Biochemist: The target is a YjjI family glycine radical enzyme from Gammaproteobacteria.

Target sequence: MTQEQFKKIITNPNLSPKQKSSYLALEADASLDYLSVSDAVTAAMKDAVLCDMFEGNAPFKPRYVLPDYAKFLKQGSEYLELAPATDFDEALNNLTILYHHVPSVTNIPVYLGQLDDVLLPYVGDLSDEAVYRKLRMFWIMLDRTLPDAFMHVNIGPTDNIICRTILRVDAELKQVAPNLTFMYDPAVTPDDLLRVANQNICECSKPHIANFPMHANAYDARGFGIVSCYNSLPLAGGANTLVRMNLKEAAKKADSSQHFFDSVLPQYCATMFELIEARAAFLHEESGFFNSFLVTEGLIDEDRFAPMFGIYGMAEAVNTLMEKDGAEGLYGHAEAANRLGHNISRTLSEIVTATPVKYGYNGRALLHSQAVSAWMLT

Starting minibinder: SDAFEILSEFVDELDEFEDLEPNDDVEEELFIIFREFFRKLVESNDIDSGYVFFIIDEEFYHFVNR

Folding the sequences together gives this model.
Amino acid sequence: MTQEQFKKIITNPNLSPKQKSSYLALEADASLDYLSVSDAVTAAMKDAVLCDMFEGNAPFKPRYVLPDYAKFLKQGSEYLELAPATDFDEALNNLTILYHHVPSVTNIPVYLGQLDDVLLPYVGDLSDEAVYRKLRMFWIMLDRTLPDAFMHVNIGPTDNIICRTILRVDAELKQVAPNLTFMYDPAVTPDDLLRVANQNICECSKPHIANFPMHANAYDARGFGIVSCYNSLPLAGGANTLVRMNLKEAAKKADSSQHFFDSVLPQYCATMFELIEARAAFLHEESGFFNSFLVTEGLIDEDRFAPMFGIYGMAEAVNTLMEKDGAEGLYGHAEAANRLGHNISRTLSEIVTATPVKYGYNGRALLHSQAVSAWMLT
Amino acid sequence: SDAFEILSEFVDELDEFEDLEPNDDVEEELFIIFREFFRKLVESNDIDSGYVFFIIDEEFYHFVNR
Repeated sequence: MTQEQFKKIITNPNLSPKQKSSYLALEADASLDYLSVSDAVTAAMKDAVLCDMFEGNAPFKPRYVLPDYAKFLKQGSEYLELAPATDFDEALNNLTILYHHVPSVTNIPVYLGQLDDVLLPYVGDLSDEAVYRKLRMFWIMLDRTLPDAFMHVNIGPTDNIICRTILRVDAELKQVAPNLTFMYDPAVTPDDLLRVANQNICECSKPHIANFPMHANAYDARGFGIVSCYNSLPLAGGANTLVRMNLKEAAKKADSSQHFFDSVLPQYCATMFELIEARAAFLHEESGFFNSFLVTEGLIDEDRFAPMFGIYGMAEAVNTLMEKDGAEGLYGHAEAANRLGHNISRTLSEIVTATPVKYGYNGRALLHSQAVSAWMLT
Repeated sequence: SDAFEILSEFVDELDEFEDLEPNDDVEEELFIIFREFFRKLVESNDIDSGYVFFIIDEEFYHFVNR
């Protein structure tokens, strides 16, 4: 960080002292260069095929952490000097305390739990109105103390008083934070609960609705959580890193779809895995992060962290390859283009599933797609 | 069975309601279309279904708030 950059931040009249400290920390994180990577990785980043946000320069902390909040409430914490929660007030208080101890790439907790499951055991004999008042205060506290749209609460797929009350409070308050994801399972989700979720979307652009069976099939009995970018990660674990491939820029390197599948895509996948392995090795072997009380108290497990293998730019990549093949049709409109996109997704899933990763979830990375251009499919 | 074909059907069905005046019958029909869309996506077990879920949340919001 240069003296000029430092001075620009600390003299900015539009930043609070807390914001100044956060911006200085981000600049310091960005100046770290402890990872030795190949020329292939460096070239792929220079060519904008691999997208490296600020994460590559701060490999000492995981991108996302998904603590087992239910276990925390049930057992308490020796480190935090908290007894097991015995009622709804203690459950909310203890969660609030733990949230301020959960690290992330943003320095704000990204995952707040599947709160209907987490809180339901503590409702006891409270009236519906008492639950509502307490949850409303809690919702306000989250927005005012953790003021970023990166926080995610999960609810559903079953019907219960906490789920319904969160939907009611969120629609009433219309706050930016927390972000809310509703799990949908047609086998268990009643129509009238889904109708409430739909009404909320109309009123306040929340919740996001997630395909619960699809996500659940990818994890063991300890489960998962939905976090930033609306993808899932292992509960009691997280994401050690996220690397993204711009499929459009990768497709530009190919002469045809055949060349893309035979050579270009496999080579960029190998390059991504090199960067993933380097970042994960630093976090797990050098950083000391997994000496945290989160690990020693069993709220996270080191072997439940996965690298996120990210992709974006699918529509643009398909359209580029169609043009290079001399074929007609656009992604989202033509069968041939849509089949090409499906084949890309299938190939990536097969590569990610087949590629061992030393610090992966069940020895693997997780394929992560980002919604970049929703309207381009119509 | 393809998530994107299910999306195309959903968008076509929503377009039929674009010019209709809101009332209880229209809102009920829109809910049924929405529920059937999500049900079909879940049951397709298609790798693309999660991506389509993200897309359609924004399209539905835009359509309803017109």

Structural biologist: Every structure and binding effect here is inferred by computation, not observed.

Biochemist: Would the binder's I55E mutant bind less well than the starting design?

Structural biologist: No, it is predicted to bind better, and becomes the current lead. I55 in helix 3 has no stable contact, and E55 only grazes target S205. The binder shifts, and the backbone of its S49 and G50 gains hydrogen bonds to target N211, which may explain the improvement.

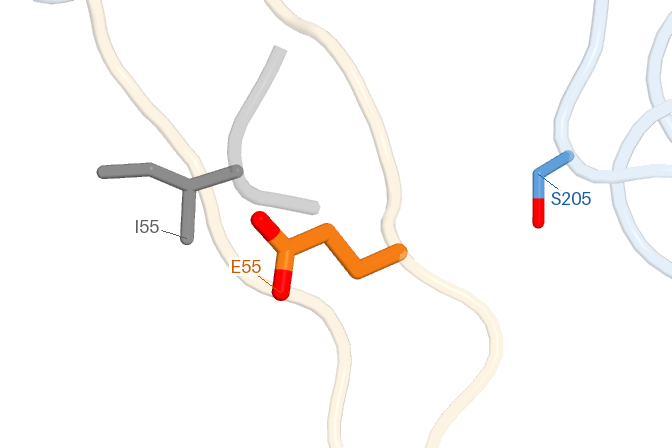
I55E near target S205, with the old side chain gray, the new one orange and target residues blue. Throughout, dashed lines are the polar contacts of just the one model drawn; the discussion ignores those that don't recur across predictions.

Biochemist: Does V52A with E55D help or hurt?

Structural biologist: Neither, by prediction, so the current lead stays. Binder position 52 keeps its hydrogen bond to target I209, a backbone link that needs no particular side chain. D55 grazes target S205 just as E55 does.

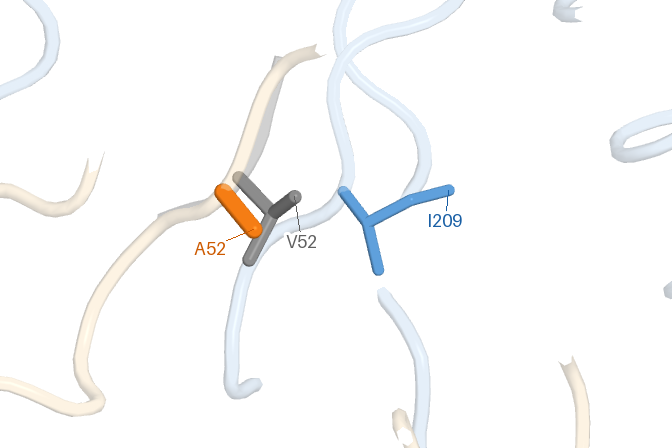
V52A beside target I209.

Biochemist: True or false: F54T with D57Q binds less tightly than the current lead.

Structural biologist: False; predicted binding is tighter, and both replacements are kept. In the binder's helix 3, position 54 trades target I201 for Y230 as the pose moves. D57 has no lasting contact, whereas the longer, neutral Q57 hydrogen-bonds to target H208 and the I209 backbone. That plausibly helps, though the replacements aren't tested separately.

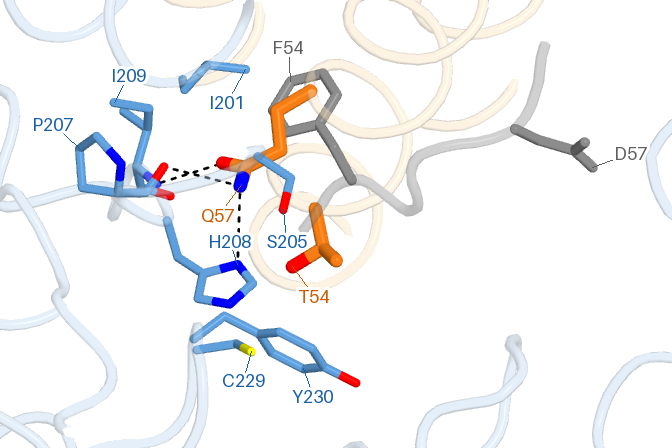
F54T and D57Q among target I201, H208, I209 and Y230.

Biochemist: My colleague thinks D48E with F60K binds more poorly than the current lead. Is that true?

Structural biologist: Yes, far more poorly in the predictions. Binder E48 moves its hydrogen bond from target S345 to H342. F60 lies against target N198 and C202, but K60 keeps only N198, and binder F31 and F34 lose contacts too. A flexible, charged lysine may be a poor substitute for the flat ring.

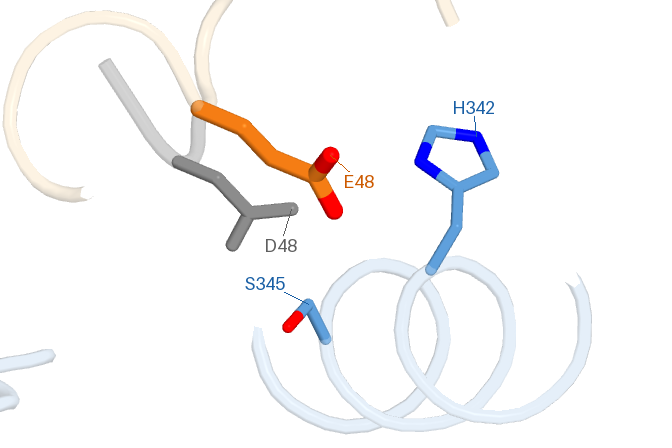
D48E beside target H342 and S345.

Biochemist: What verdict would you give Q57P with F60V?

Structural biologist: Unfavourable; modelled binding goes down. Binder P57 touches target W375 but gives up the glutamine's hydrogen bonds, and proline tends to distort helices. The shorter V60 loses target N198 and C202, and the pose shifts. Either replacement could be responsible.

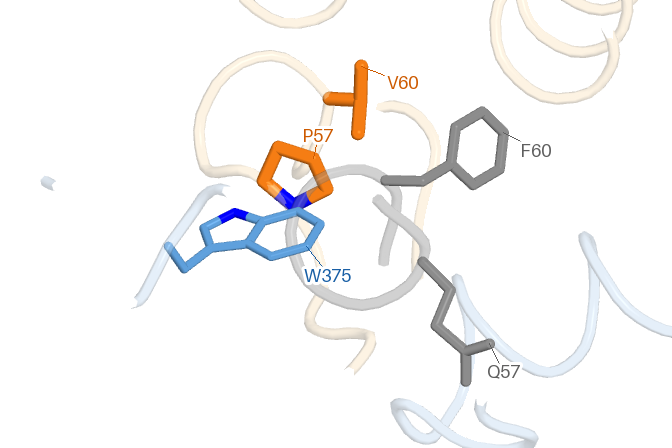
Q57P and F60V, with target W375.

Biochemist: After Y51I and Q57N, how well does it bind?

Structural biologist: Less well than the current lead, the predictions say. Binder I51 keeps target V372 but exchanges Y230 for S369. N57 still touches target H208 and I209, without hydrogen bonds. Its amide, one carbon closer to the backbone, may lack the reach, although losing the tyrosine could matter too.

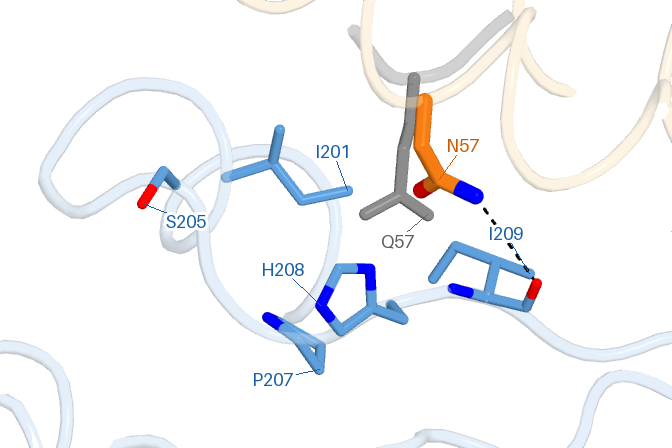
Q57N near target H208 and I209.

Biochemist: Would the F31M, L41F mutant bind less well than the current lead?

Structural biologist: Yes, it is predicted to bind far less well. In the binder's helix 2, F31 rests against target L194, R195 and N198, while L41 only brushes N211. The mutant can't be placed reliably on the target, so contacts can't tell us which replacement is at fault.

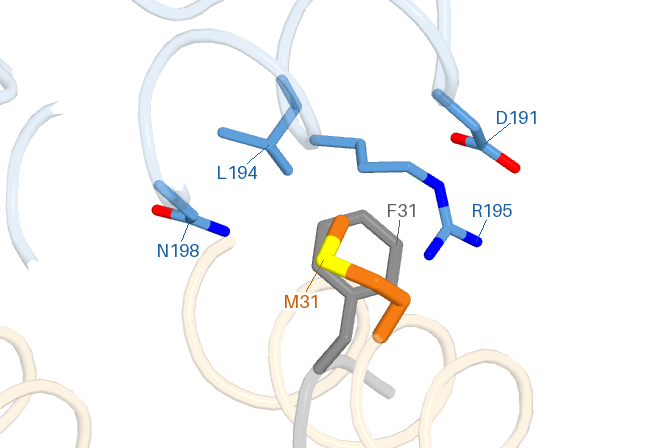
F31M, with target D191, L194, R195 and N198.

Biochemist: Does F31D with N65W help or hurt?

Structural biologist: It hurts predicted binding badly. Binder D31 gains a salt bridge to target R195 and a hydrogen bond to N198, but leaves L194. W65 trades a hydrogen bond to the target's C202 backbone for contact with C202, E203 and S205. The pose shifts, and binder F34 loses its hold. I suspect polar bonds can't replace the ring's hydrophobic cover at 31.

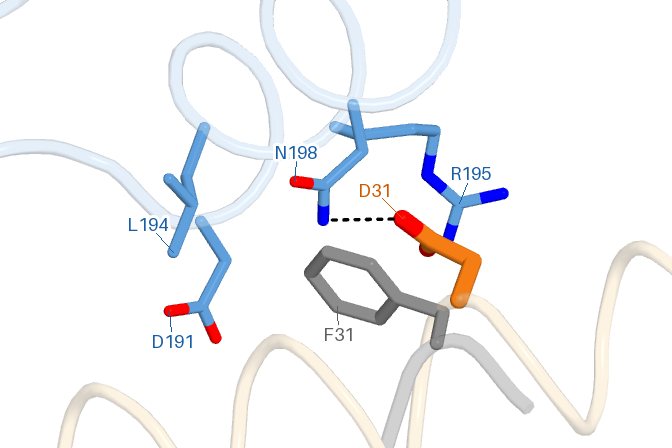
F31D near target L194, R195 and N198.

Biochemist: True or false: G50V with T54H binds less tightly than the current lead.

Structural biologist: False; it is expected to bind more tightly and becomes the current lead. Binder G50 hardly reaches target M214 and Y230, whereas V50 nestles against both and H215. H54 keeps the threonine's contact with target Y230. Filling space with a nonpolar side chain seems the likelier benefit, but histidine may contribute.

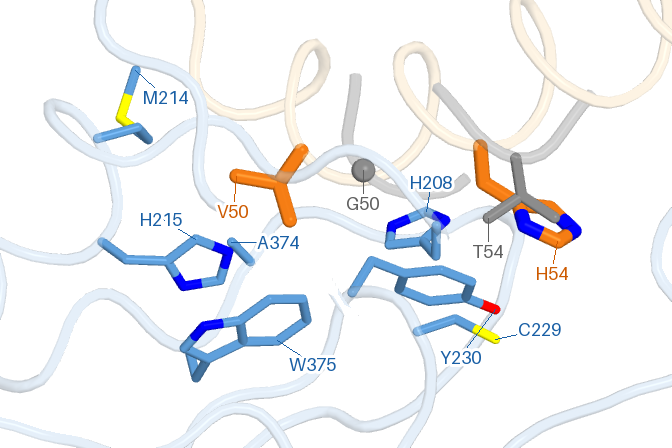
G50V and T54H beside target M214, H215 and Y230.

Biochemist: Is my colleague right that R35V with I47Y binds more poorly than the current lead?

Structural biologist: Yes, the computed drop is large. Binder V35 still touches target L194 but loses the arginine's salt bridge to D191. Y47 keeps target M376 and adds M214. The missing charge pair may be the cost, though I can't rule out the bulky tyrosine.

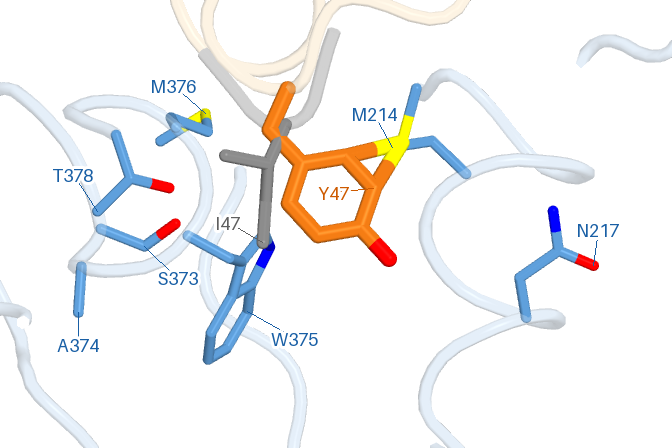
I47Y near target M214 and M376.

Biochemist: What is your verdict on R39W with V50K?

Structural biologist: Unfavourable; predicted binding falls. Binder W39 stays against target Y184 and P186, hydrogen-bonding to Y184 but giving up the salt bridge to D191. K50 retains target M214 and loses H215 and Y230, so lysine may fit that spot less snugly than valine.

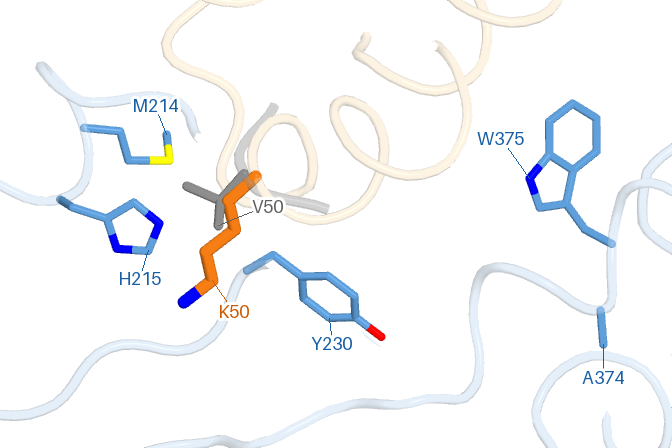
V50K, with target M214, H215 and Y230.

Biochemist: How well does it bind after R39A and I47V?

Structural biologist: About as well as before, by prediction, and the current lead stays. Binder A39 keeps only target P186, while V47 leaves M376 and skims M214. R39's salt bridge therefore looks dispensable, which points to K50 or tryptophan's bulk in the previous mutant.

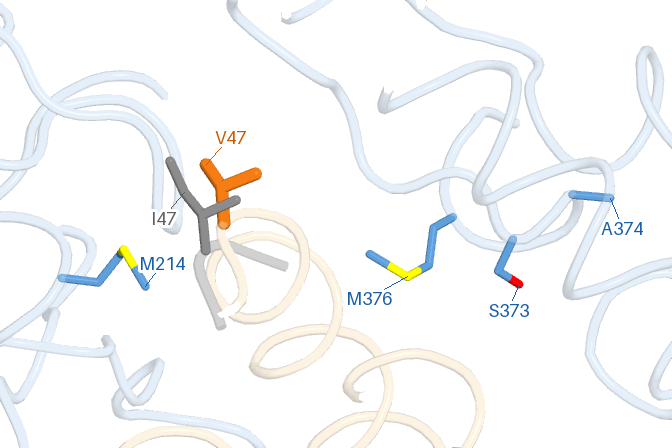
I47V near target M214 and M376.

Biochemist: Would V52L bind less well than the current lead?

Structural biologist: Yes, it is modelled as weaker. Neither residue at binder position 52 holds a stable target contact, so local contacts don't explain it. The effect may be indirect, since binder R39 loses target Y184 and D191, and V50 loses H215.

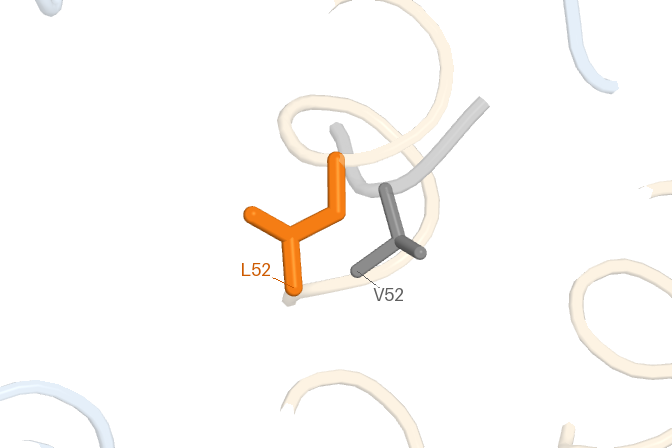
V52L, with no target residue close enough to draw.

Biochemist: Does F38Y with E58K help or hurt?

Structural biologist: It helps predicted binding, and both are kept. Binder Y38, in helix 2, sits against target Y184 and I209 just as phenylalanine does. Position 58 makes no lasting contact with either charge, and Q57 loses its hydrogen bond to the target's I209 backbone. The contacts don't account for the gain.

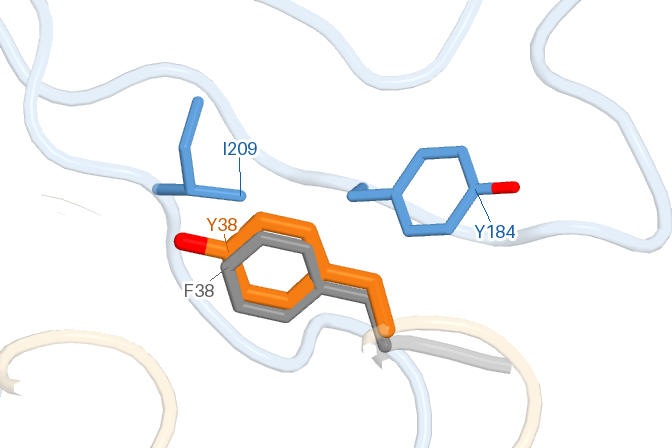
F38Y beside target Y184 and I209.

Biochemist: Which design is best overall?

Structural biologist: That last mutant, carrying F38Y, G50V, F54H, I55E, D57Q and E58K. It is predicted to bind far better than the start, with a confidently modelled interface.

Final sequence: SDAFEILSEFVDELDEFEDLEPNDDVEEELFIIFREFYRKLVESNDIDSVYVFHEIQKEFYHFVNR

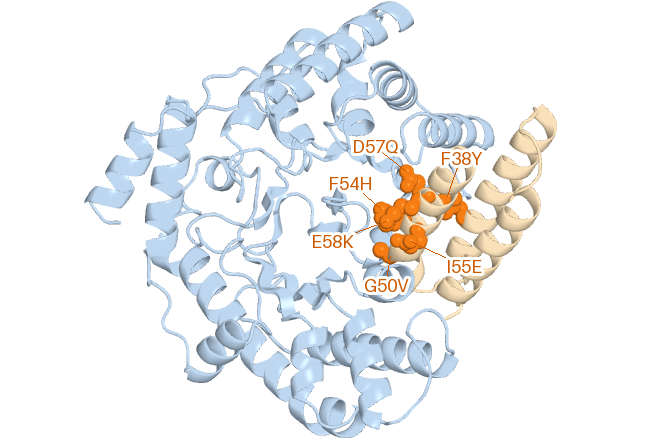
The final complex, with the target pale blue, the binder pale orange and side chains that differ from the start as orange spheres.

Biochemist: What does this target want from a binder?

Structural biologist: The predictions favour aromatic rings backed by polar anchors, although paired replacements leave individual roles uncertain. In the binder's helix 2, F31 and F34 cover target L194 and N198, Y38 meets Y184 and I209, and E28 and R35 pair with target R195 and D191 respectively.

In helix 3, they favour a compact nonpolar residue at 50 against target M214, H215 and Y230, with binder Y51 and H54 also on Y230. Binder F53 lies along the target's I209 strand, F60 covers N198 and C202, and Y61 meets I201. Position 57 seems to need glutamine's reach near target H208, and binder S49 and N65 add hydrogen bonds.

Smaller side chains appear tolerated at binder positions 39, 47 and 52. The predictions argue against leucine at 52 and, less certainly, against removing F31, R35 or F60, lysine at 50, and proline or asparagine at 57.